Mutations in an antibody Fv designed against a Streptomycetaceae helix-turn-helix protein

The starting design was an antibody Fv that sat across a helix, the following loop and the start of the next helix of its target, a helix-turn-helix domain-containing protein from Streptomycetaceae. All structures and binding effects described here came from computation rather than measurement.

Target: MAADAVRLIPRTLTLVLNDQGLSLRATAAGSGVNRQAIADLLAGRSWPDVATVARLAHFTGTNLWPDAIKIDRKRTH

Starting design: VH: QVQLQQSGDDLVKPGASVKLSCKASGYDSIYSHTDWIKQRPGQGLEWIGRIGFRRGRTYYNEIFKGKATLTVDISSSTAYIQLSSLSSEDSAVYFCARQKFPDLVMDYWGQGTSVTVSS VL: DIQMTQSPASLSASVGETVTITCRTSGDEGDDIAWYQQKQGKSPQLLVYNADTLADGVPSRFSGSGSVTQYTLKISSLQPEDFGNYYCQHPDSTRVTFGGGTKVEIK

Predicted starting complex, target first:
């Protein structure tokens, strides 16, 4: 669970920011997350915390959590 | 190791079109963009545009809209640029480069493809 | 669109000298500046990104500095392999601009 989040959240966030054409500076400004914190998260140098992921998910309009966390939602449909 | 291998040099006639390729290897291309840069002999670098592999989203320098068309083939990790209605002003070396996210810089470059438009 | 004014357009220096190249942007419209080196007949290579961070494998005699609208690339103890053209770049997700270039020649 935690190891998957460290590995998969940076990959998902990279794809989302690339798809939306967002720089680190623009993402920090829009999400309220410190620029260095975003860089560290993308590089896998830090553990993602819930508040940081939530701010980034809100700003980008996407779910950043790994598919393992989302499995129950798929099965209920 | 990261490599961008560009197609061979071309000699083309005025008014023709040419399609250049840039094959990426050593990284998963869906996480990056490929940029195209023009350099005429003895001149500086001129950014043409950018394309993402995952969705094919493009960004163009305004002066190249209508001249350049960027495409990708995800399965071969290859980016393409098509140059249309060639004239002598299009004679240049064309580079592809990987755009490194999140710093948005071009950290690996292809070897360049020389296009010569001659009468 | 961002204009990049790079100076000088050319310079001549002896091996062992320190040289400085300056890049000015028309406004603070994006991320920090990158610097590239292009040797004669070769592809450009990334030297510096985020204004002051050396790319992997770049010798420590290269250093970048600056912020907002003015940026500097410094080459300490110039070596024969440092000849070529240097370009600053304003990296942006949707609009990219290169400076006009600085040709560094040995005296």
């Amino acid at each position: 669970m935690a190891a998957d989040a460290v590995r998969l959240i940076p990959r998902t966030l990279t794809l989302v920011l690339n798809d939306q054409g967002l720089s680190l500076r623009a993402t920090a400004a829009g999400s309220g997350v410190n620029r260095q914190a975003i860089a560290d998260l993308l590089a896998g140098r830090s553990w993602p915390d819930v508040a940081t992921v939530a701010r980034l998910a809100h700003f980008t309009g996407t779910n950043l959590w790994p598919d393992a966390i989302k499995i129950d939602r798929k099965r209920t449909h | 190791q990261v490599q961008l291998q560009q197609s061979g040099d071309d000699l083309v006639k005025p008014g023709a079109s040419v399609k250049l390729s840039c094959k990426a290897s050593g990284y998963d291309s869906i996480y990056s963009h490929t940029d195209w840069i023009k350099q005429r002999p003895g001149q500086g670098l001129e950014w043409i545009g950018r394309i993402g592999f995952r969705r094919g989203r493009t960004y163009y320098n305004e002066i190249f809209k209508g001249k350049a068309t960027l495409t990708v083939d995800i399965s071969s990790s290859t980016a393409y640029i098509q140059l249309s209605s060639l004239s002598s002003e299009d004679s240049a070396v064309y580079f592809c480069a990987r755009q490194k996210f999140p710093d948005l810089v071009m950290d690996y470059w292809g070897q360049g493809t020389s296009v010569t438009v001659s009468s | 669109d961002i204009q990049m004014t790079q100076s000088p357009a050319s310079l001549s220096a002896s091996v062992g000298e320190t040289v400085t190249i300056t890049c000015r942007t028309s406004g603070d419209e994006g991320d920090d500046i990158a610097w590239y080196q292009q040797k004669q007949g070769k592809s450009p290579q990334l030297l510096v990104y985020n204004a002051d961070t050396l790319a992997d494998g770049v010798p420590s005699r290269f250093s970048g500095s600056g912020s907002v609208t003015q940026y500097t690339l410094k080459i300490s103890s110039l070596q024969p392999e440092d000849f070529g053209n240097y370009y600053c770049q304003h990296p942006d997700s949707t609009r990219v601009t290169f400076g006009g270039g600085t040709k560094v020649e040995i005296k």

Residues were numbered sequentially along each chain, without an antibody numbering scheme. CDR-H1 lay along the target's helix from Arg11 to Asn18, and the arginines of CDR-H2 gathered around target Asp19. CDR-H3 reached a hydrophobic patch formed by target Leu17, Leu24 and Leu42. VL met the target's loop at Gly21 and offered aspartates to its Arg25. Each mutant was made from, and compared with, the best design so far, called the parent.

The first mutant combined VH Y31W and VL D32Y. VH Tyr31 had rested against target Arg11, Thr14 and Leu15, with a backbone hydrogen bond to Asn18, while VL Asp32 had formed a salt bridge with target Arg25. The pair was predicted to impair binding and was dropped. The mutant could not be placed reliably on the target, so contacts gave no explanation.

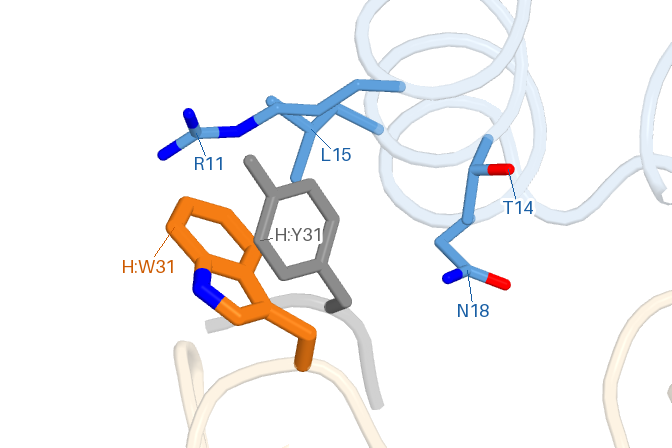
VH Y31W beside target Arg11, Thr14, Leu15 and Asn18, with the old side chain in gray, the new one in orange and target residues in blue. Throughout, dashed lines are the polar contacts of just the one model drawn; the text goes by what most predictions agree on, which may be fewer bonds.

VH S32L and VL D31Y replaced a serine that grazed target Asn18 and an aspartate paired with target Arg25. With these mutations, binding was predicted to be poorer, and the parent stayed. The pose was again uncertain, leaving added bulk and lost charge as possible causes only.

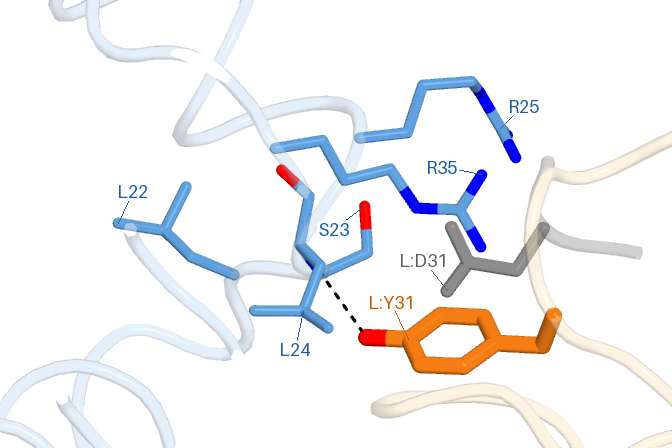
VL D31Y with target Leu22, Ser23, Leu24, Arg25 and Arg35.

VH P102L and M106L both lay in CDR-H3. The proline had touched target Leu24 and Leu42, and the methionine had no lasting contact. According to the prediction, the mutant was no better or worse at holding the target, and it was not kept. VH Leu102 retained both contacts and added a backbone-to-backbone hydrogen bond with target Leu24, plausibly because leucine has the amide hydrogen that proline lacks. VH Leu106 stayed off the target.

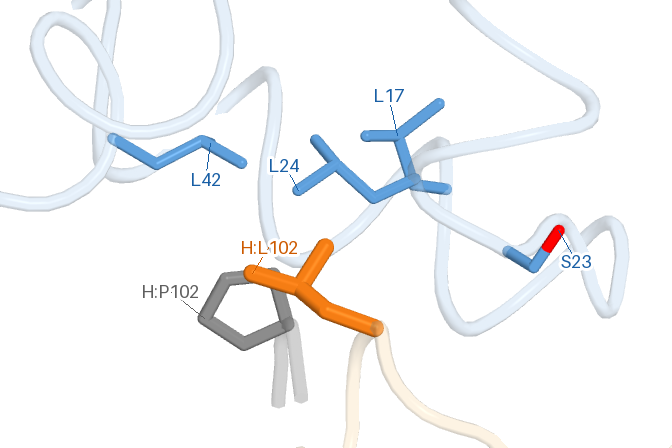
VH P102L among target Leu17, Ser23, Leu24 and Leu42.

VH P102L, beside the same target leucines, was next paired with VH Q99F, at a glutamine with no stable target contact. This made predicted binding stronger, and the mutant became the parent. VH Leu102 again bonded to the backbone of target Leu24, while VH Phe101 traded target Leu17 and Leu42 for Gly21. VH Phe99 did not engage the target. It may have helped shape the loop, or M106L may earlier have masked a benefit of P102L.

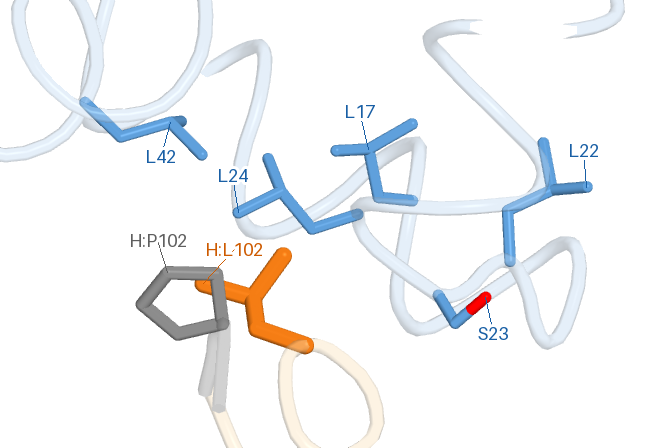
VH P102L with target Leu17, Leu22, Ser23, Leu24 and Leu42.

VH Y31F and S32T altered the tyrosine lying on target Arg11, Thr14 and Leu15 and the serine at the edge of target Asn18. The modeled complex suggested tighter binding, and both mutations were carried forward. VH Phe31 covered the same patch without the backbone bond to target Asn18, and VH Thr32 remained peripheral. Nearby, VH His33 gained a hydrogen bond to that asparagine, so the pair may have helped CDR-H1 settle against the helix.

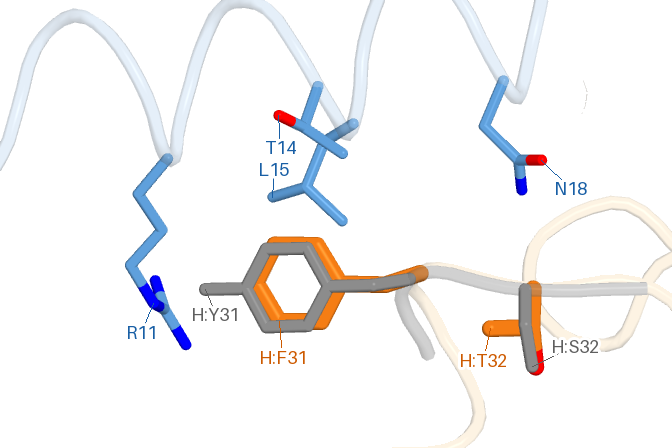
VH Y31F and S32T beside target Arg11, Thr14, Leu15 and Asn18.

VH F31L and VL D32R changed that ring on the helix and an aspartate that, in this parent, only brushed target Arg25. Relative to the parent, the mutant was predicted to be a much poorer binder and was discarded. No dependable pose emerged. Leucine offers less flat surface than a ring, and an arginine could repel target Arg25, but the two effects were not separated.

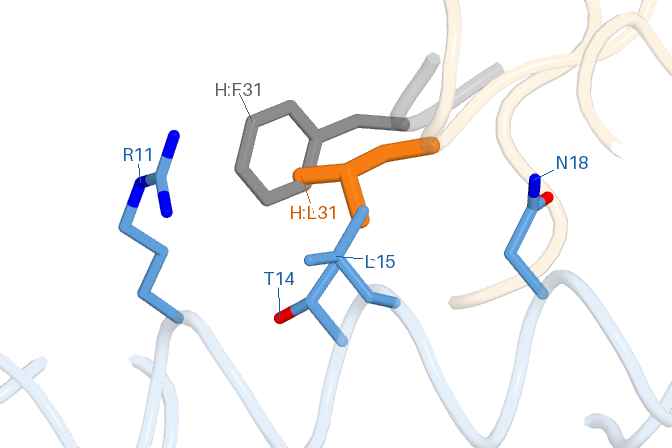
VH F31L laid onto the parent's pose, with target Arg11, Thr14, Leu15 and Asn18.

VH R57L and F101H replaced an arginine in marginal contact with target Asp19 and Gln20 and the phenylalanine against target Gly21. Together they were expected to impair binding, and neither was kept. VH Leu57 skimmed target Asp19, VH His101 met target Leu17 and Asn18, and VL Ser93 gained a hydrogen bond to target Gly21. However, VH Leu102 lost its backbone bond to target Leu24 and VH Arg54 its packing against target Asp19, which may have outweighed the gains.

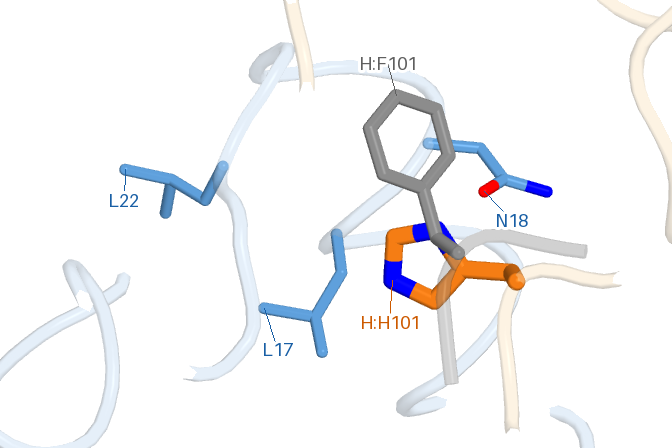
VH F101H with target Leu17, Asn18 and Leu22, the parent laid onto the mutant's pose.

VH F101V changed the same phenylalanine by target Gly21, this time alone. With this mutation, binding was predicted to be better, and the mutant became the parent. VH Val101 nestled against target Asn18, Gly21 and Leu22, and VL Ser93 came to lie on target Gly21 and hydrogen-bond to its backbone. A compact, branched side chain apparently fitted the end of the helix better than either ring, perhaps letting VL approach.

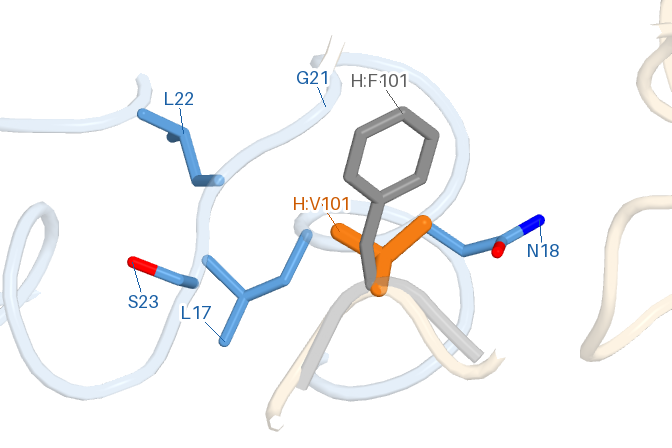
VH F101V among target Leu17, Asn18, Gly21, Leu22 and Ser23.

VL D31S removed a charge that by now had only glancing contact with target Arg25. According to the prediction, the hold on the target was about the same, and the parent was retained. The serine was equally peripheral, while VL Asp32 gained packing against the arginine, suggesting that one aspartate there was enough.

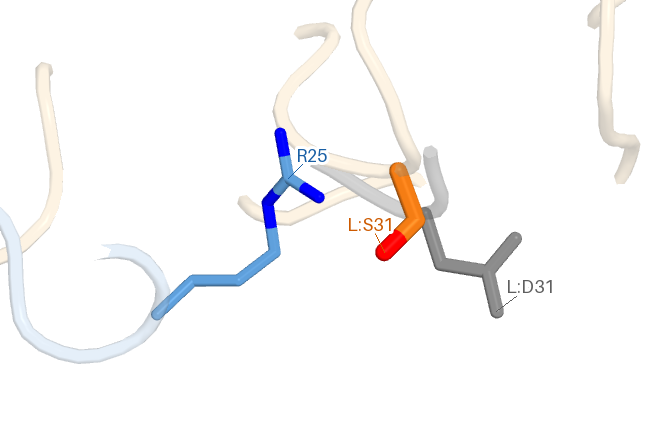
VL D31S near target Arg25.

VH H33T and R54I replaced the histidine hydrogen-bonded to target Asn18 and an arginine that lay against target Leu15 and formed a salt bridge with Asp19. They made computed binding far weaker and were dropped. The model settled on no clear pose. Threonine may have been too short to reach the asparagine, and isoleucine cannot form a salt bridge, though either loss could have dominated.

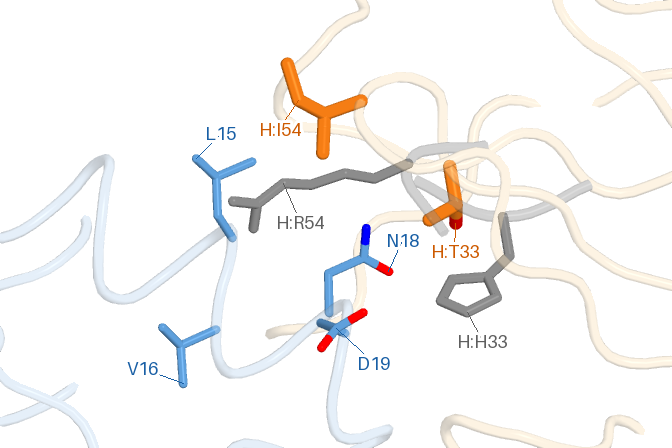
VH R54I and H33T with target Leu15, Val16, Asn18 and Asp19.

VH V101P and VL D32I changed the valine against target Asn18, Gly21 and Leu22 and the aspartate that, in this parent, formed a salt bridge with target Arg25. The modeled complex suggested much looser binding, so the parent stayed. VH Pro101 kept the first two contacts but lost target Leu22, and VL Ile32 scarcely reached the arginine. The missing salt bridge, proline's constraint on the loop, or both could have been responsible.

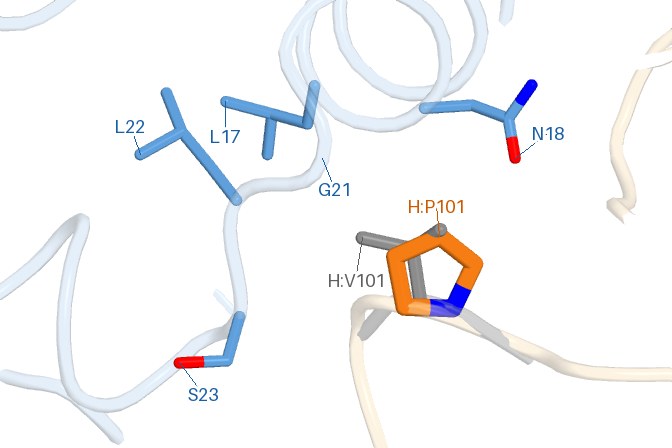
VH V101P among target Leu17, Asn18, Gly21, Leu22 and Ser23.

VL D32Y and S93D altered the same salt-bridging aspartate and the serine bonded to the backbone of target Gly21. Relative to the parent, this was predicted to be a poorer binder and was set aside. VL Tyr32 leaned on target Arg25 without balancing its charge, and VL Asp93 made no lasting contact. Packing by the ring seemingly could not make up for the lost polar interactions.

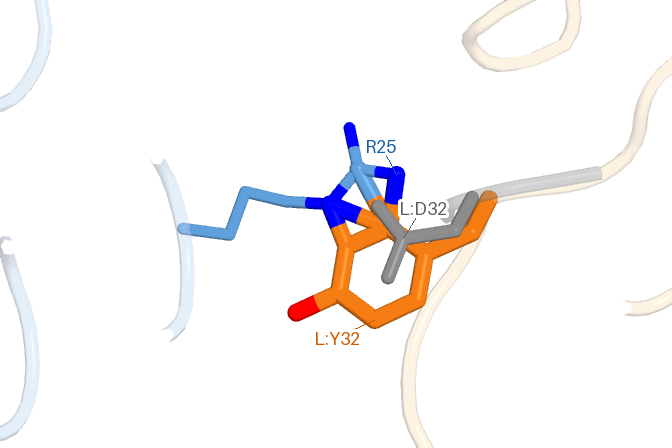
VL D32Y beside target Arg25.

VH G52N and VL G30K gave side chains to two glycines that had no regular contact with the target. The pair was predicted to improve binding and was carried forward. VH Asn52 hydrogen-bonded to target Asp19, and VL Lys30 made a backbone hydrogen bond to target Arg25. Either may have helped by adding a polar link to a residue that the binder already held.

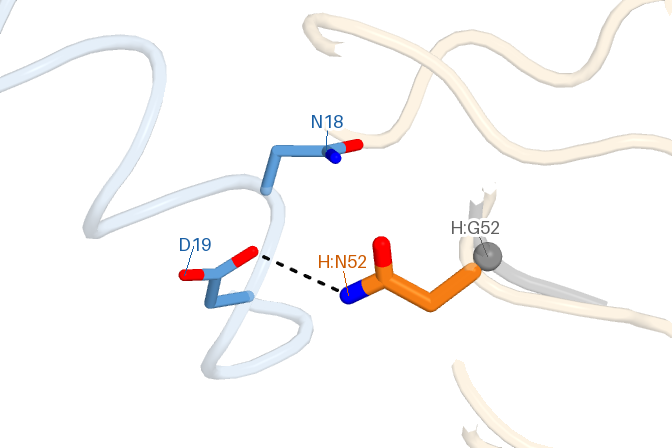
VH G52N with target Asn18 and Asp19.

VH R54Y and VL K30Y replaced the arginine spanning target Leu15 and Asp19 and the lysine newly bonded to target Arg25. With both tyrosines, binding was expected to be far poorer, and neither was kept. VH Tyr54 rested on the aspartate and VL Tyr30 on the target's arginine, but the salt bridge, the Leu15 contact and the backbone bond were gone. As with the earlier isoleucine mutant, this hinted that VH position 54 needed its positive charge, although it was never changed alone.

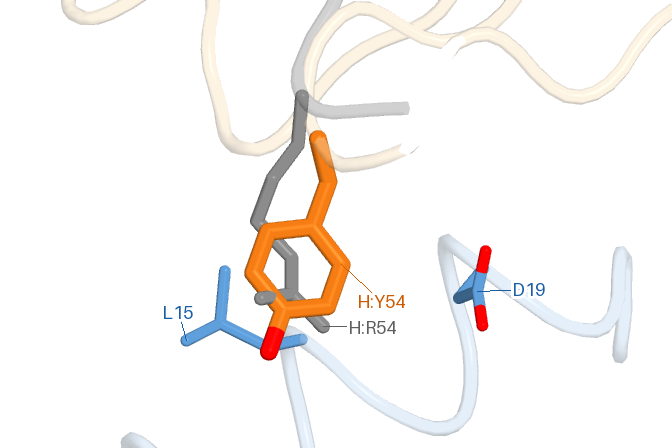
VH R54Y beside target Leu15 and Asp19.

VH F31Y and VL D31G changed the ring on target Arg11, Thr14 and Leu15 and an aspartate that now hydrogen-bonded to target Ser23 and touched Arg25. According to the prediction, the mutant held the target about as well as the parent, which stayed. VH Tyr31 lost target Arg11, VL Gly31 made no stable contact, and VH Arg55 lost packing against target Asp19. New packing between VL Lys30 and target Arg25 may have compensated, or the lost contacts may have mattered little.

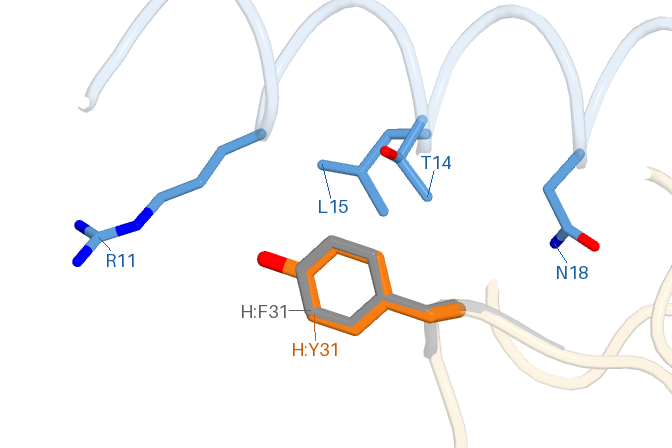
VH F31Y with target Arg11, Thr14, Leu15 and Asn18.

The best design overall carried VH Y31F, S32T, G52N, Q99F, F101V and P102L, together with VL G30K. It was predicted to bind far better than the starting design, with moderate confidence in the modeled interface.

Final design: VH: QVQLQQSGDDLVKPGASVKLSCKASGYDSIFTHTDWIKQRPGQGLEWIGRINFRRGRTYYNEIFKGKATLTVDISSSTAYIQLSSLSSEDSAVYFCARFKVLDLVMDYWGQGTSVTVSS VL: DIQMTQSPASLSASVGETVTITCRTSGDEKDDIAWYQQKQGKSPQLLVYNADTLADGVPSRFSGSGSVTQYTLKISSLQPEDFGNYYCQHPDSTRVTFGGGTKVEIK

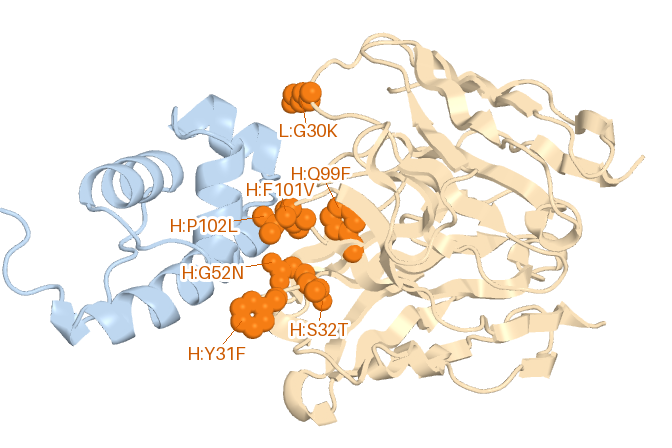
The whole final complex, with the target in pale blue, the binder in pale orange and the side chains that differ from the start as orange spheres.

Against this target, the predictions favored hydrophobic contacts flanked by complementary charges. Along the target's helix, that meant phenylalanine or tyrosine at VH 31 over Thr14 and Leu15, and histidine at VH 33 facing Asn18. Target Asp19 was best served by VH Arg54 and Arg55 together with VH Asn52. In CDR-H3, the predictions favored a compact valine at VH 101, the only gain traced to a single mutation, and a leucine at VH 102 that reached the target's leucine patch and bonded to the backbone of Leu24, accompanied by VH Phe99. On VL, they favored Asp32 and Lys30 by target Arg25 and a small hydrogen-bonding Ser93 by target Gly21, while VL 31 tolerated serine or glycine.

The changes to avoid, all inferred from paired mutations, were tryptophan or leucine at VH 31, histidine or proline at VH 101, and loss of VH His33 or VL Ser93. Above all, every mutant that gave up the positive charge at VH 54 or the negative charge at VL 32 was predicted to bind more weakly.